# Side-chain replacements in a nanobody directed at a DUF4145 protein

The starting design is a nanobody (VHH) that lies across a largely helical face of the DUF4145 domain-containing protein from *Arsenophonus apicola*, using both its framework and its complementarity-determining regions (CDRs). All structures and binding effects here are computed rather than measured, and may be mistaken.

Target sequence: MTLPTEDMPEDVKVNYLEAASIYKKSPRGAAVLLRLALQKLCKHLGGDGDNINDDLKKLADKDILSKTLVKVADTIRITGNNAIHPGIIDDRDVDDIAIKLFDFLNIIVRQAITEPKEIKSLYDSK

Starting nanobody: QVQLQESGGGLVQAGGSLRLSCAASGYTGIFELSGWYRQAPGKEREFVAAILDDGETFYADSVKGRFTISRDNAKNTVYLQMNSLKPEDTAVYYCAAYDAGDDGRFYWGQGTQVTVSS

A model of the two together, with the target as the first chain:
């Protein structure tokens, strides 16, 4: 499972690492904690902090995130109840979602924080 | 519509115990995750404990063996039994609940103050 990227905000990183610490015991619990980390990251980036799906769309409308990244989140069930199936849960499906969420958080930080900093640094090195 | 209300906070001496309650209203069913977070002055909100809809529980390392989370589904209430309290447990404790329905949503209570004196 991927280490948190250096540019991840501290309150997001705390939730990321807590999810990592429980992942082997409960990938399902880890996935829920990672959704909380994602919600906090969205709020850090200018979202409302109420609904992950709405916040991702809002950030994409502001060109902070790519619209492709928002479509990926919908397709791989990072948002909504499609990540947890009532009554019947395949442990392999839950593990897969948690792993995707770890990666997704790092991708968002890279796109919204790391890459803009790198571009600004290149521009400023005239 | 969904509302979470904490109770049971207060002032207690080190080594003492408190029992926090979090009652949910406006929700029918069992949250996929219910839990407790805390925030001390000047610090980020940190994870304390959680209970899943299947009854599995998780604790931050700093509280393992001292705190116990439980749930009464009939009362739609989650509890945090806090034993062997330390001054570093002083914080505002927030109840949290995660509902995976309708795009997944976290709900938070208003918080209850816990103060542990030496």
């Amino acid at each position: 499972m991927t280490l948190p990227t250096e540019d991840m905000p501290e309150d997001v990183k705390v939730n990321y690492l807590e999810a990592a610490s429980i992942y082997k015991k409960s990938p399902r619990g880890a996935a829920v904690l990672l959704r909380l980390a994602l919600q906090k990251l969205c709020k850090h980036l200018g979202g409302d902090g109420d609904n992950i799906n709405d916040d991702l769309k809002k950030l994409a409308d502001k060109d902070i995130l790519s619209k492709t990244l928002v479509k990926v989140a919908d397709t791989i069930r990072i948002t909504g109840n499609n990540a947890i199936h009532p009554g019947i849960i395949d442990d392999r499906d839950v593990d897969d979602i948690a792993i995707k969420l770890f990666d997704f958080l790092n991708i968002i930080v890279r796109q919204a924080i790391t890459e803009p900093k790198e571009i600004k640094s290149l521009y400023d090195s005239k | 519509q969904v509302q979470l209300q904490e109770s049971g906070g207060g002032l207690v001496q080190a080594g003492g115990s408190l029992r926090l309650s979090c009652a949910a209203s406006g929700y029918t069913g069992i949250f996929e995750l219910s839990g407790w977070y805390r925030q001390a002055p000047g610090k980020e909100r940190e994870f304390v404990a959680a209970i899943l809809d299947d009854g599995e529980t998780f604790y931050a390392d700093s509280v393992k063996g001292r705190f116990t989370i439980s749930r009464d589904n009939a009362k739609n209430t989650v509890y945090l039994q806090m034993n062997s309290l330390k001054p570093e447990d002083t914080a505002v404790y927030y109840c949290a609940a995660y509902d995976a329905g309708d795009d997944g949503r976290f709900y938070w209570g208003q918080g209850t103050q816990v103060t542990v004196s030496s």

Numbering runs sequentially along each chain and follows no antibody scheme. The binder's Leu33 (CDR1), Tyr98 and Phe106 (both CDR3) gather around target Val32, with the aromatic rings also lying against target Arg35. Phe106 joins framework Tyr37 and Trp108 over target Leu36.

In CDR2, Asp53 and Asp54 form salt bridges with target Arg28, Leu52 rests on target Gly29, and Phe58 covers target Ile22, Lys25 and Ser26. Framework Phe47 meets target Glu18, while framework Glu44 sits against the similarly charged target Asp11. Each trial alters the template, meaning the best design so far, and is compared with it.

## Trial 1: Tyr98→Trp/Asp102→Gly

With Tyr98→Trp/Asp102→Gly in CDR3, the modelled interaction gets weaker, and the template is kept. Tyr98 lies against target Val32 and Arg35, whereas Asp102 only grazes target Asn81. The variant cannot be placed reliably, so its contacts are unknown. A bulkier ring may fit poorly, or glycine may loosen the loop.

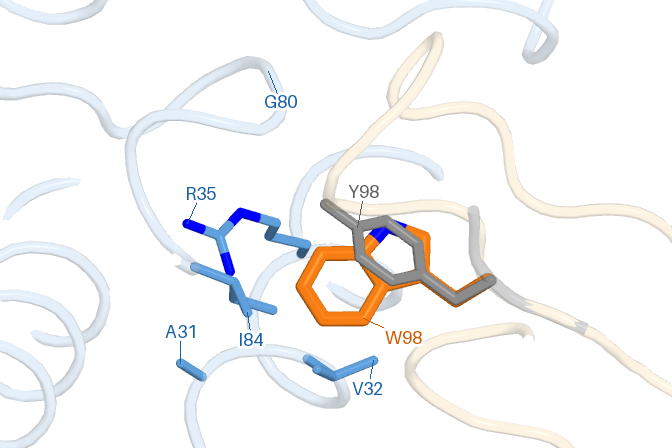
Tyr98→Trp is overlaid on the template's pose near target Val32 and Arg35, with the old side chain gray, the new one orange and target residues blue. Here and below, any dashes link polar atoms that lie close in one sampled model; the text counts only contacts that most of the models share.

## Trial 2: Asp103→Pro/Gly104→Thr

Asp103→Pro/Gly104→Thr weakens the modelled interaction and is discarded. In the template's CDR3, Asp103 brushes target Asn51, Asn53, Thr79 and Gly80, and Gly104 has no consistent partner. No dependable binding mode emerges for the variant. Both replacements restrict the backbone, so an altered loop shape is a possible cause.

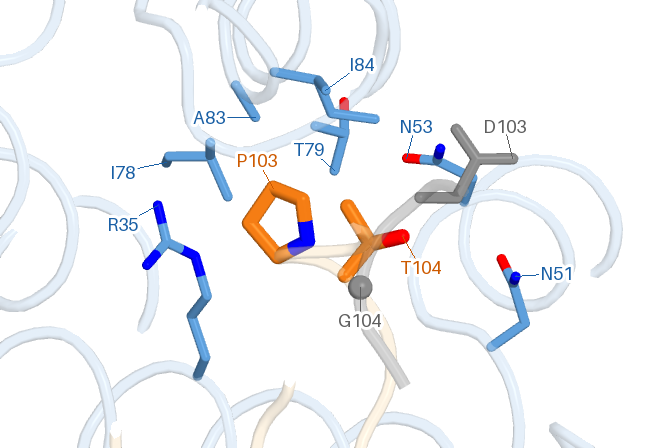
Asp103→Pro/Gly104→Thr is shown with target residues including Asn51, Asn53 and Thr79.

## Trial 3: Phe58→Asn/Tyr59→Ile

The CDR2 pair Phe58→Asn/Tyr59→Ile gives a weaker modelled interaction and is not retained. Phe58 spans target Ile22, Lys25 and Ser26, while Tyr59 just reaches target Glu18. The variant's position is uncertain, but a polar asparagine is plausibly a poor partner for the hydrocarbon side chain of target Ile22. The replacement at 59 may also contribute.

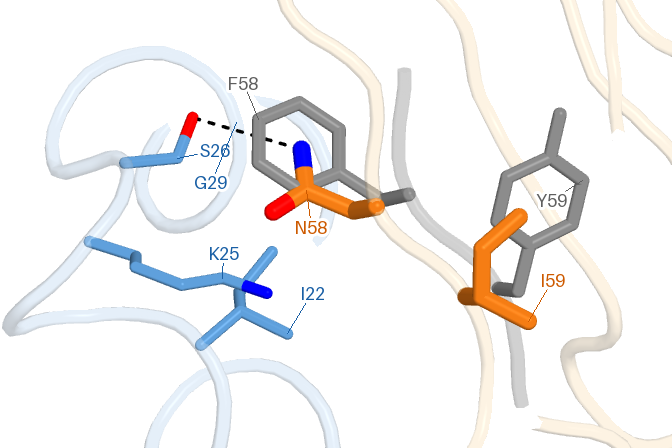
Phe58→Asn/Tyr59→Ile appears beside target Ile22, Lys25, Ser26 and Gly29.

## Trial 4: Phe58→Val/Tyr98→Ala

After Phe58→Val/Tyr98→Ala, the modelled interaction is weaker, so the template stands. Smaller nonpolar groups replace the ring over target Ile22 and the ring against target Val32 and Arg35. The resulting complex is poorly defined, and this trial alone cannot assign the loss to either site.

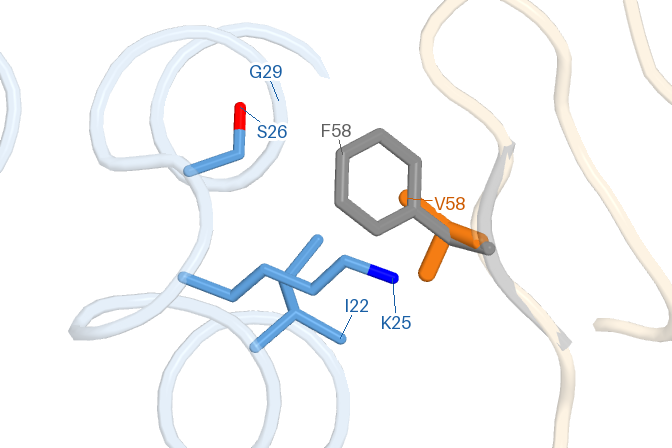
Phe58→Val is superimposed on the template's pose, next to target Ile22, Lys25 and Ser26.

## Trial 5: Leu52→Phe/Phe106→Leu

Leu52→Phe/Phe106→Leu makes the modelled interaction weaker and is dropped. Leu52 sits on target Gly29, where the lack of a side chain allows a close approach to the helix, and Phe106 reaches across target Val32, Arg35 and Leu36. Without a trustworthy placement, crowding at 52 and reduced coverage at 106 both remain conjectures.

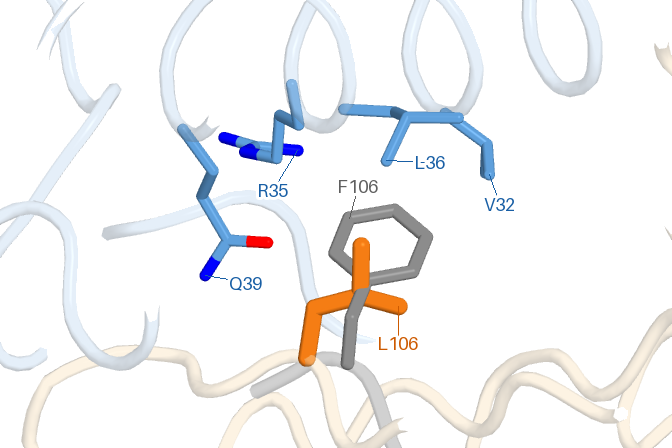
Phe106→Leu is drawn with target Val32, Arg35, Leu36 and Gln39.

## Trial 6: Asp103→Asn/Gly104→Arg

Asp103→Asn/Gly104→Arg yields a weaker modelled interaction, leaving the template unchanged. The original CDR3 residues make little contact and the variant has no settled orientation, so contacts do not explain the result. Removing an acid and adding arginine makes the loop more positive, and losing glycine may change how it turns.

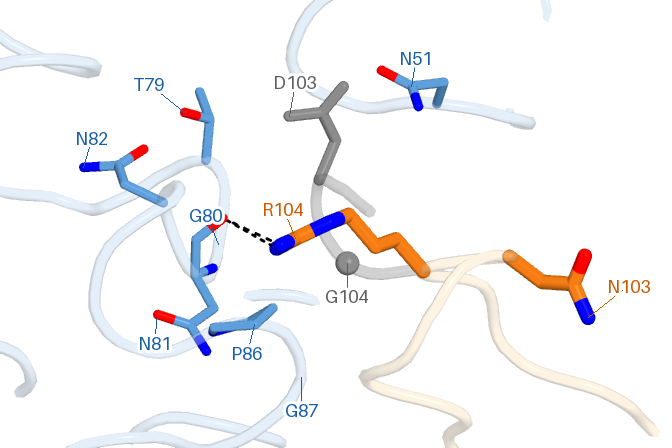
Asp103→Asn/Gly104→Arg is shown near target Asn51, Thr79, Gly80 and Asn81.

## Trial 7: Phe58→Gln/Gly104→Ala

With Phe58→Gln/Gly104→Ala, the modelled interaction weakens, and neither replacement is kept. The new contacts cannot be established. Like asparagine, glutamine brings an amide to a position facing the nonpolar target Ile22. Gly104 makes no lasting contact, so any cost of alanine there may come through the shape of CDR3.

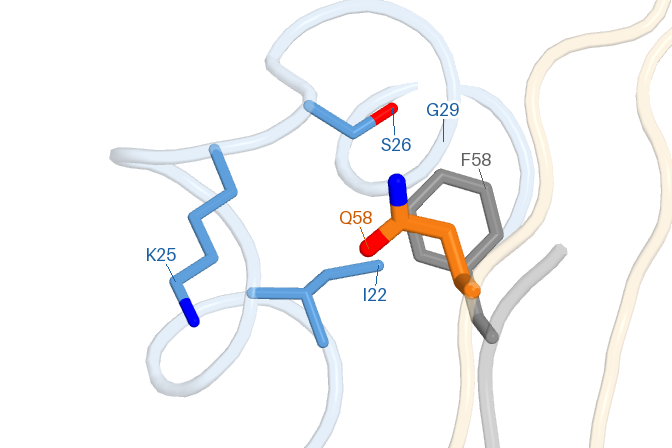
Phe58→Gln is seen alongside target Ile22, Lys25, Ser26 and Gly29.

## Trial 8: Glu56→Gln/Phe106→Tyr

Glu56→Gln/Phe106→Tyr leads to a weaker modelled interaction and is set aside. Glu56 in CDR2 skims target Lys25 and Ser26, and neutralizing it could remove a mild attraction to the lysine. Tyrosine adds a hydroxyl to the ring over target Val32, Arg35 and Leu36, where it may lack a hydrogen-bond partner. The variant's geometry is too uncertain to confirm either idea.

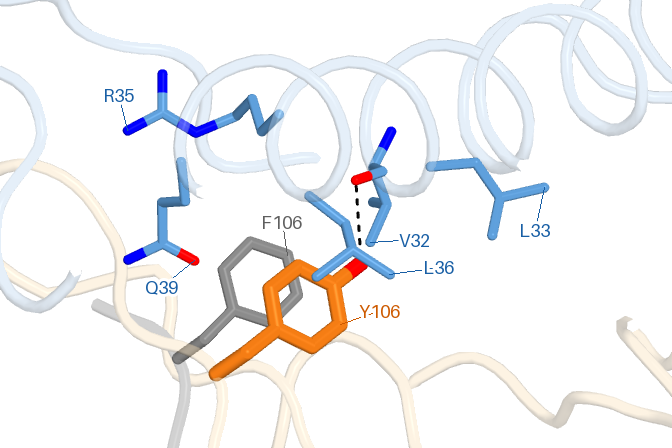
Phe106→Tyr is pictured with target Val32, Leu33, Arg35, Leu36 and Gln39.

## Trial 9: Leu52→Ile/Phe106→Thr

Under Leu52→Ile/Phe106→Thr, the modelled interaction gets weaker, and the starting design remains the template. Isoleucine moves a branch nearer the binder's backbone opposite target Gly29. Threonine is small and polar, and probably cannot cover target Val32, Arg35 and Leu36 as Phe106 does. No reliable arrangement is available to check this.

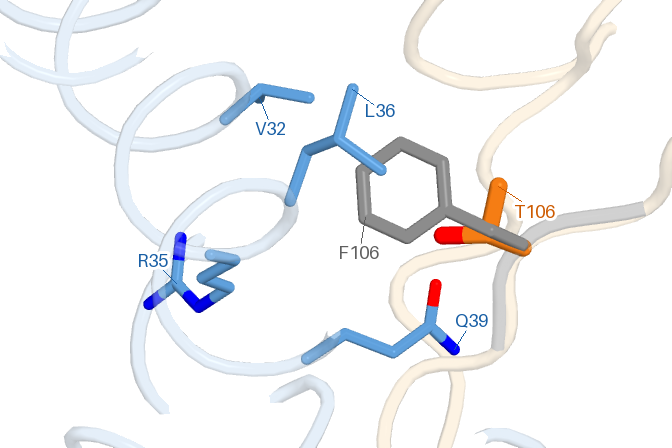
Phe106→Thr is laid onto the template's pose beside target Val32, Arg35 and Leu36.

## Trial 10: Phe31→Pro/Asp102→Pro

Phe31→Pro/Asp102→Pro makes the modelled interaction much stronger, and the variant becomes the template. Position 31 in CDR1 has no persistent target contact before or after. Position 102 in CDR3 merely trades a glancing contact with target Asn81 for one with target Gly80.

Direct contacts therefore do not account for the gain. Proline limits backbone rotation and may hold one or both loops in a suitable shape, although the share of each replacement is unknown.

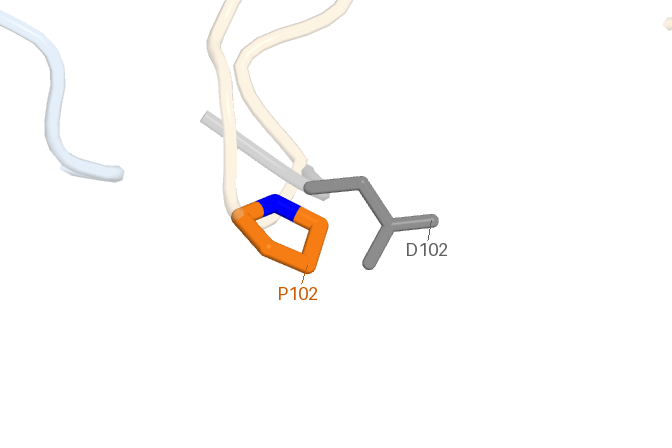
Asp102→Pro is shown with no target residue near enough to be drawn.

## Trial 11: Tyr98→Gly

Tyr98→Gly alone weakens the modelled interaction and is not carried forward. Glycine keeps none of the tyrosine's packing against target Val32 and Arg35, and the nanobody shifts. Binder Glu32 now meets target Pro86, and binder Ala100 meets target Arg35. Meanwhile the binder's Tyr37, Glu44 and Phe106 lose their packing with target Leu36, Asp11 and Arg35, respectively. This suggests that Tyr98 helps seat the whole binding face.

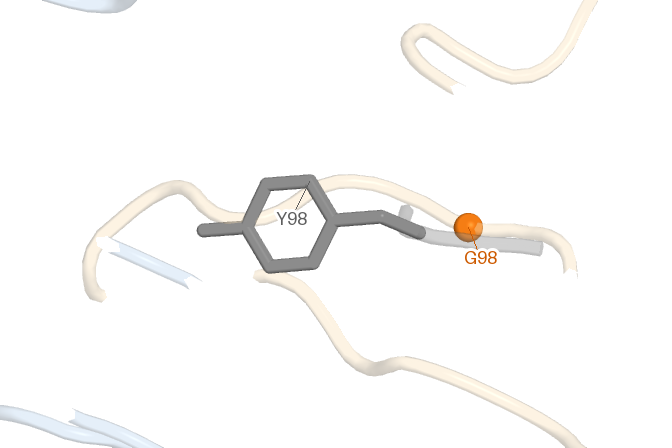
Tyr98→Gly is shown with the earlier binder laid onto the new pose and no target residue within drawing range.

## Trial 12: Leu33→Glu/Phe58→Gly

Following Leu33→Glu/Phe58→Gly, the modelled interaction is much weaker, and the template is retained. In that template, binder Leu33 touches target Val32, and Phe58 lies on target Ile22 and Gly29. The variant finds no well-defined position. Glutamate would put a charge against a nonpolar surface and glycine would leave target Ile22 less covered, either of which could be costly.

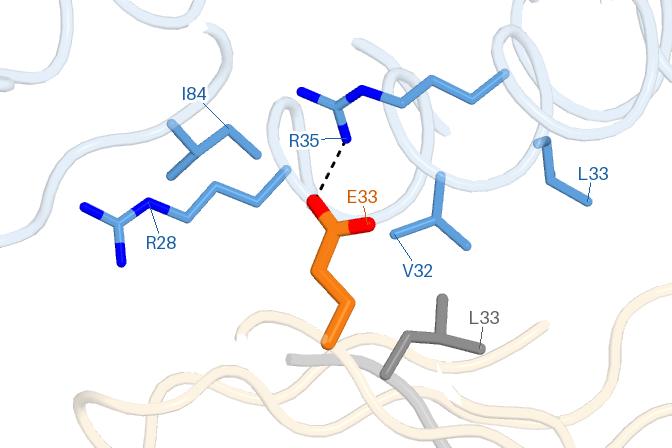
The binder's Leu33→Glu is drawn with target residues including Arg28, Val32 and Arg35.

## Trial 13: Pro102→Leu/Phe106→Tyr

Pro102→Leu/Phe106→Tyr greatly weakens the modelled interaction and is rejected. Pro102 scarcely reaches target Gly80, so its removal may matter chiefly by freeing the loop. Tyrosine again brings a hydroxyl to the ring covering target Val32, Arg35 and Leu36, although its actual contacts are unresolved. Its presence in both this trial and trial 8 casts suspicion on it without isolating its effect.

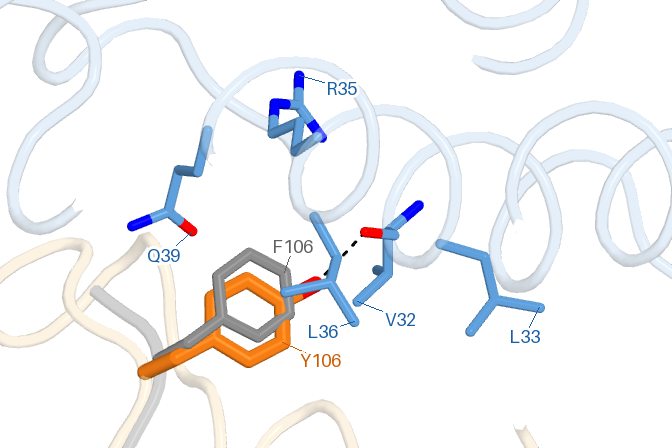
Phe106→Tyr appears next to target Val32, Arg35, Leu36 and Gln39.

## Trial 14: Glu56→Asn/Phe106→Leu

Glu56→Asn/Phe106→Leu produces a far weaker modelled interaction, so the template stays. Asparagine shortens and neutralizes a side chain at the margin of target Lys25 and Ser26. Leucine remains hydrophobic but lacks the flat face that Phe106 presents to target Val32, Arg35 and Leu36. The variant cannot be positioned with assurance, but together with trial 5 it hints that hydrophobicity alone is insufficient at 106.

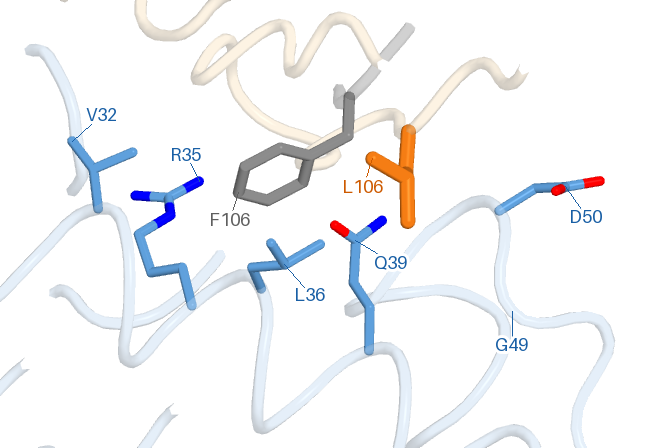
Phe106→Leu is shown among target residues including Val32, Arg35, Leu36 and Gln39.

## Trial 15: Phe58→Val

With Phe58→Val alone, the modelled interaction gets much stronger, and the replacement enters the template. Phenylalanine contacts target Ile22 and Gly29, whereas valine keeps only Ile22. Gains appear elsewhere: framework Phe47 acquires a backbone hydrogen bond to target Glu18 and contact with target Leu33, and binder Glu56 settles against target Ser26.

A compact nonpolar side chain apparently preserves the Ile22 contact while letting its neighbours fit more closely. The loss in trial 4 may therefore stem from Tyr98→Ala, though that trial uses a different template.

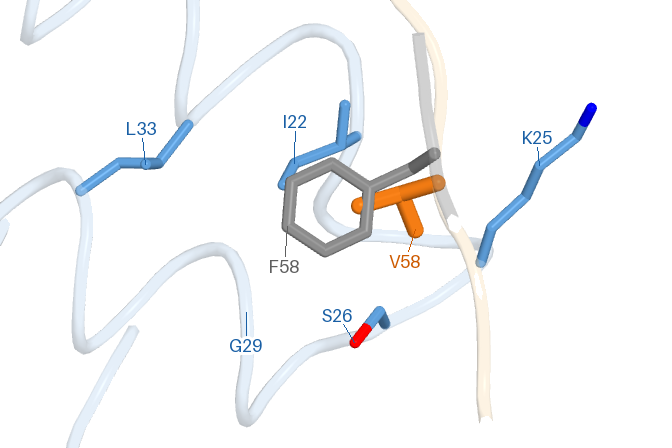
Phe58→Val is pictured with target Ile22, Lys25, Ser26, Gly29 and Leu33.

## Trial 16: Ala100→Lys/Phe106→Gln

The CDR3 pair Ala100→Lys/Phe106→Gln leaves the modelled interaction much weaker and is discarded. Ala100 lightly touches target Asn81, and lysine adds length and positive charge there. Glutamine substitutes a flexible, polar chain for the ring on target Val32, Arg35 and Leu36. Lost nonpolar packing is a reasonable explanation, but the bound arrangement is unclear and lysine may share the responsibility.

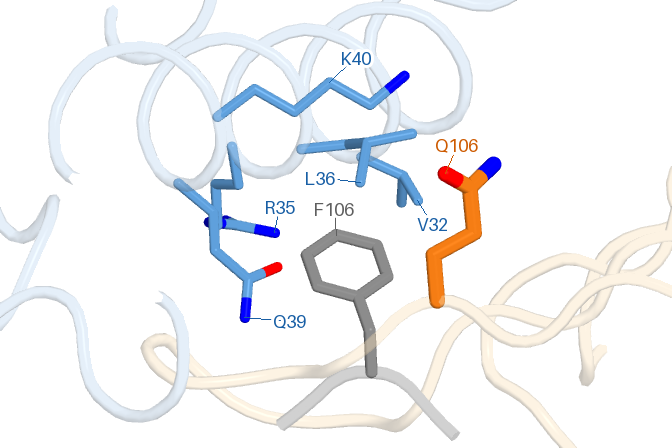
Phe106→Gln is drawn beside target Val32, Arg35, Leu36, Gln39 and Lys40.

## Trial 17: Tyr59→Phe/Phe106→Trp

Tyr59→Phe/Phe106→Trp strengthens the modelled interaction, and both replacements are adopted. Position 59 loses its hydroxyl and stays in marginal contact with target Ile22. Trp106 keeps the packing on target Val32 and Leu36 but gives up that on target Arg35. The broader indole may cover the nonpolar patch more fully, although its effect cannot be separated from that of Phe59.

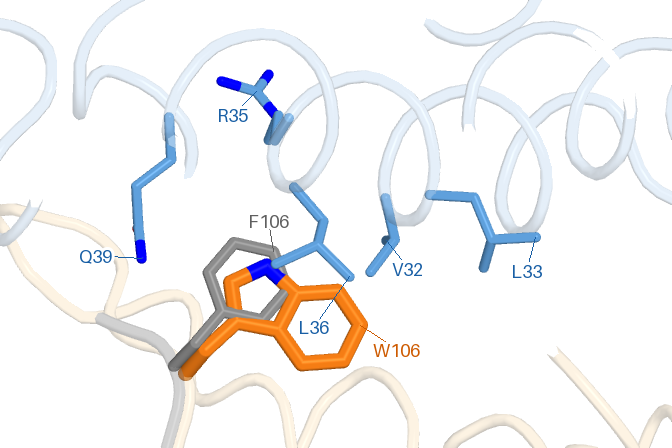
Phe106→Trp is shown with target Val32, Leu33, Arg35, Leu36 and Gln39.

## The final design

The best design overall comes from trial 17 and carries Phe31→Pro/Phe58→Val/Tyr59→Phe/Asp102→Pro/Phe106→Trp. Its modelled interaction is much stronger than that of the starting design, and its interface is predicted with confidence.

Final nanobody: QVQLQESGGGLVQAGGSLRLSCAASGYTGIPELSGWYRQAPGKEREFVAAILDDGETVFADSVKGRFTISRDNAKNTVYLQMNSLKPEDTAVYYCAAYDAGPDGRWYWGQGTQVTVSS

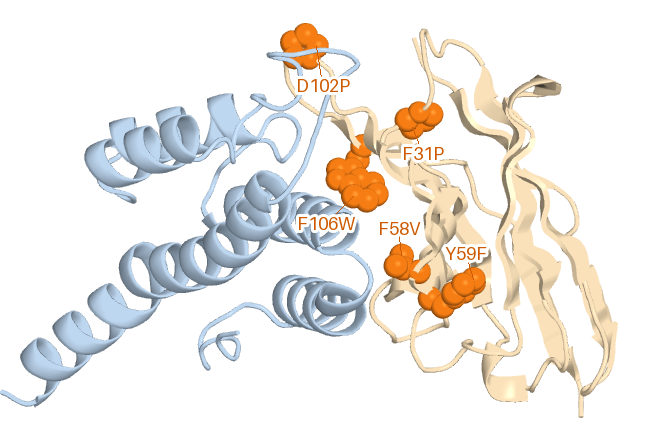
The whole final complex has the target in pale blue and the binder in pale orange, with side chains that differ from the start as orange spheres.

## What the predictions favor

The predictions favor nonpolar cover over target Val32 and Leu36, supplied by the binder's Leu33, Tyr37, Tyr98, Trp106 and Trp108. Tyrosine suits position 98, where it also lies along target Arg35, and tryptophan or phenylalanine suits 106. Opposite target Ile22, the compact valine is preferred to phenylalanine at 58, the only gain traced to a single replacement. Prolines at 31 and 102 are favored as a pair, possibly for loop shape.

Polar contacts border this core. In the final model, binder Glu32, Asp53 and Asp54 form salt bridges with target Arg28, while Leu52 lies against that arginine and target Gly29. Binder Glu56 hydrogen-bonds to target Ser26, and Phe47 makes a backbone hydrogen bond to target Glu18. These appear worth preserving, though no trial tests them individually.

The predictions disfavor stripping the side chain from binder position 98. With less certainty, because the replacements come in pairs, they also argue against an acid at 33, an amide or glycine at 58, and leucine, threonine, glutamine or tyrosine at 106. The same caution applies to replacing the binder's Leu52, Glu56, Asp103 or Gly104.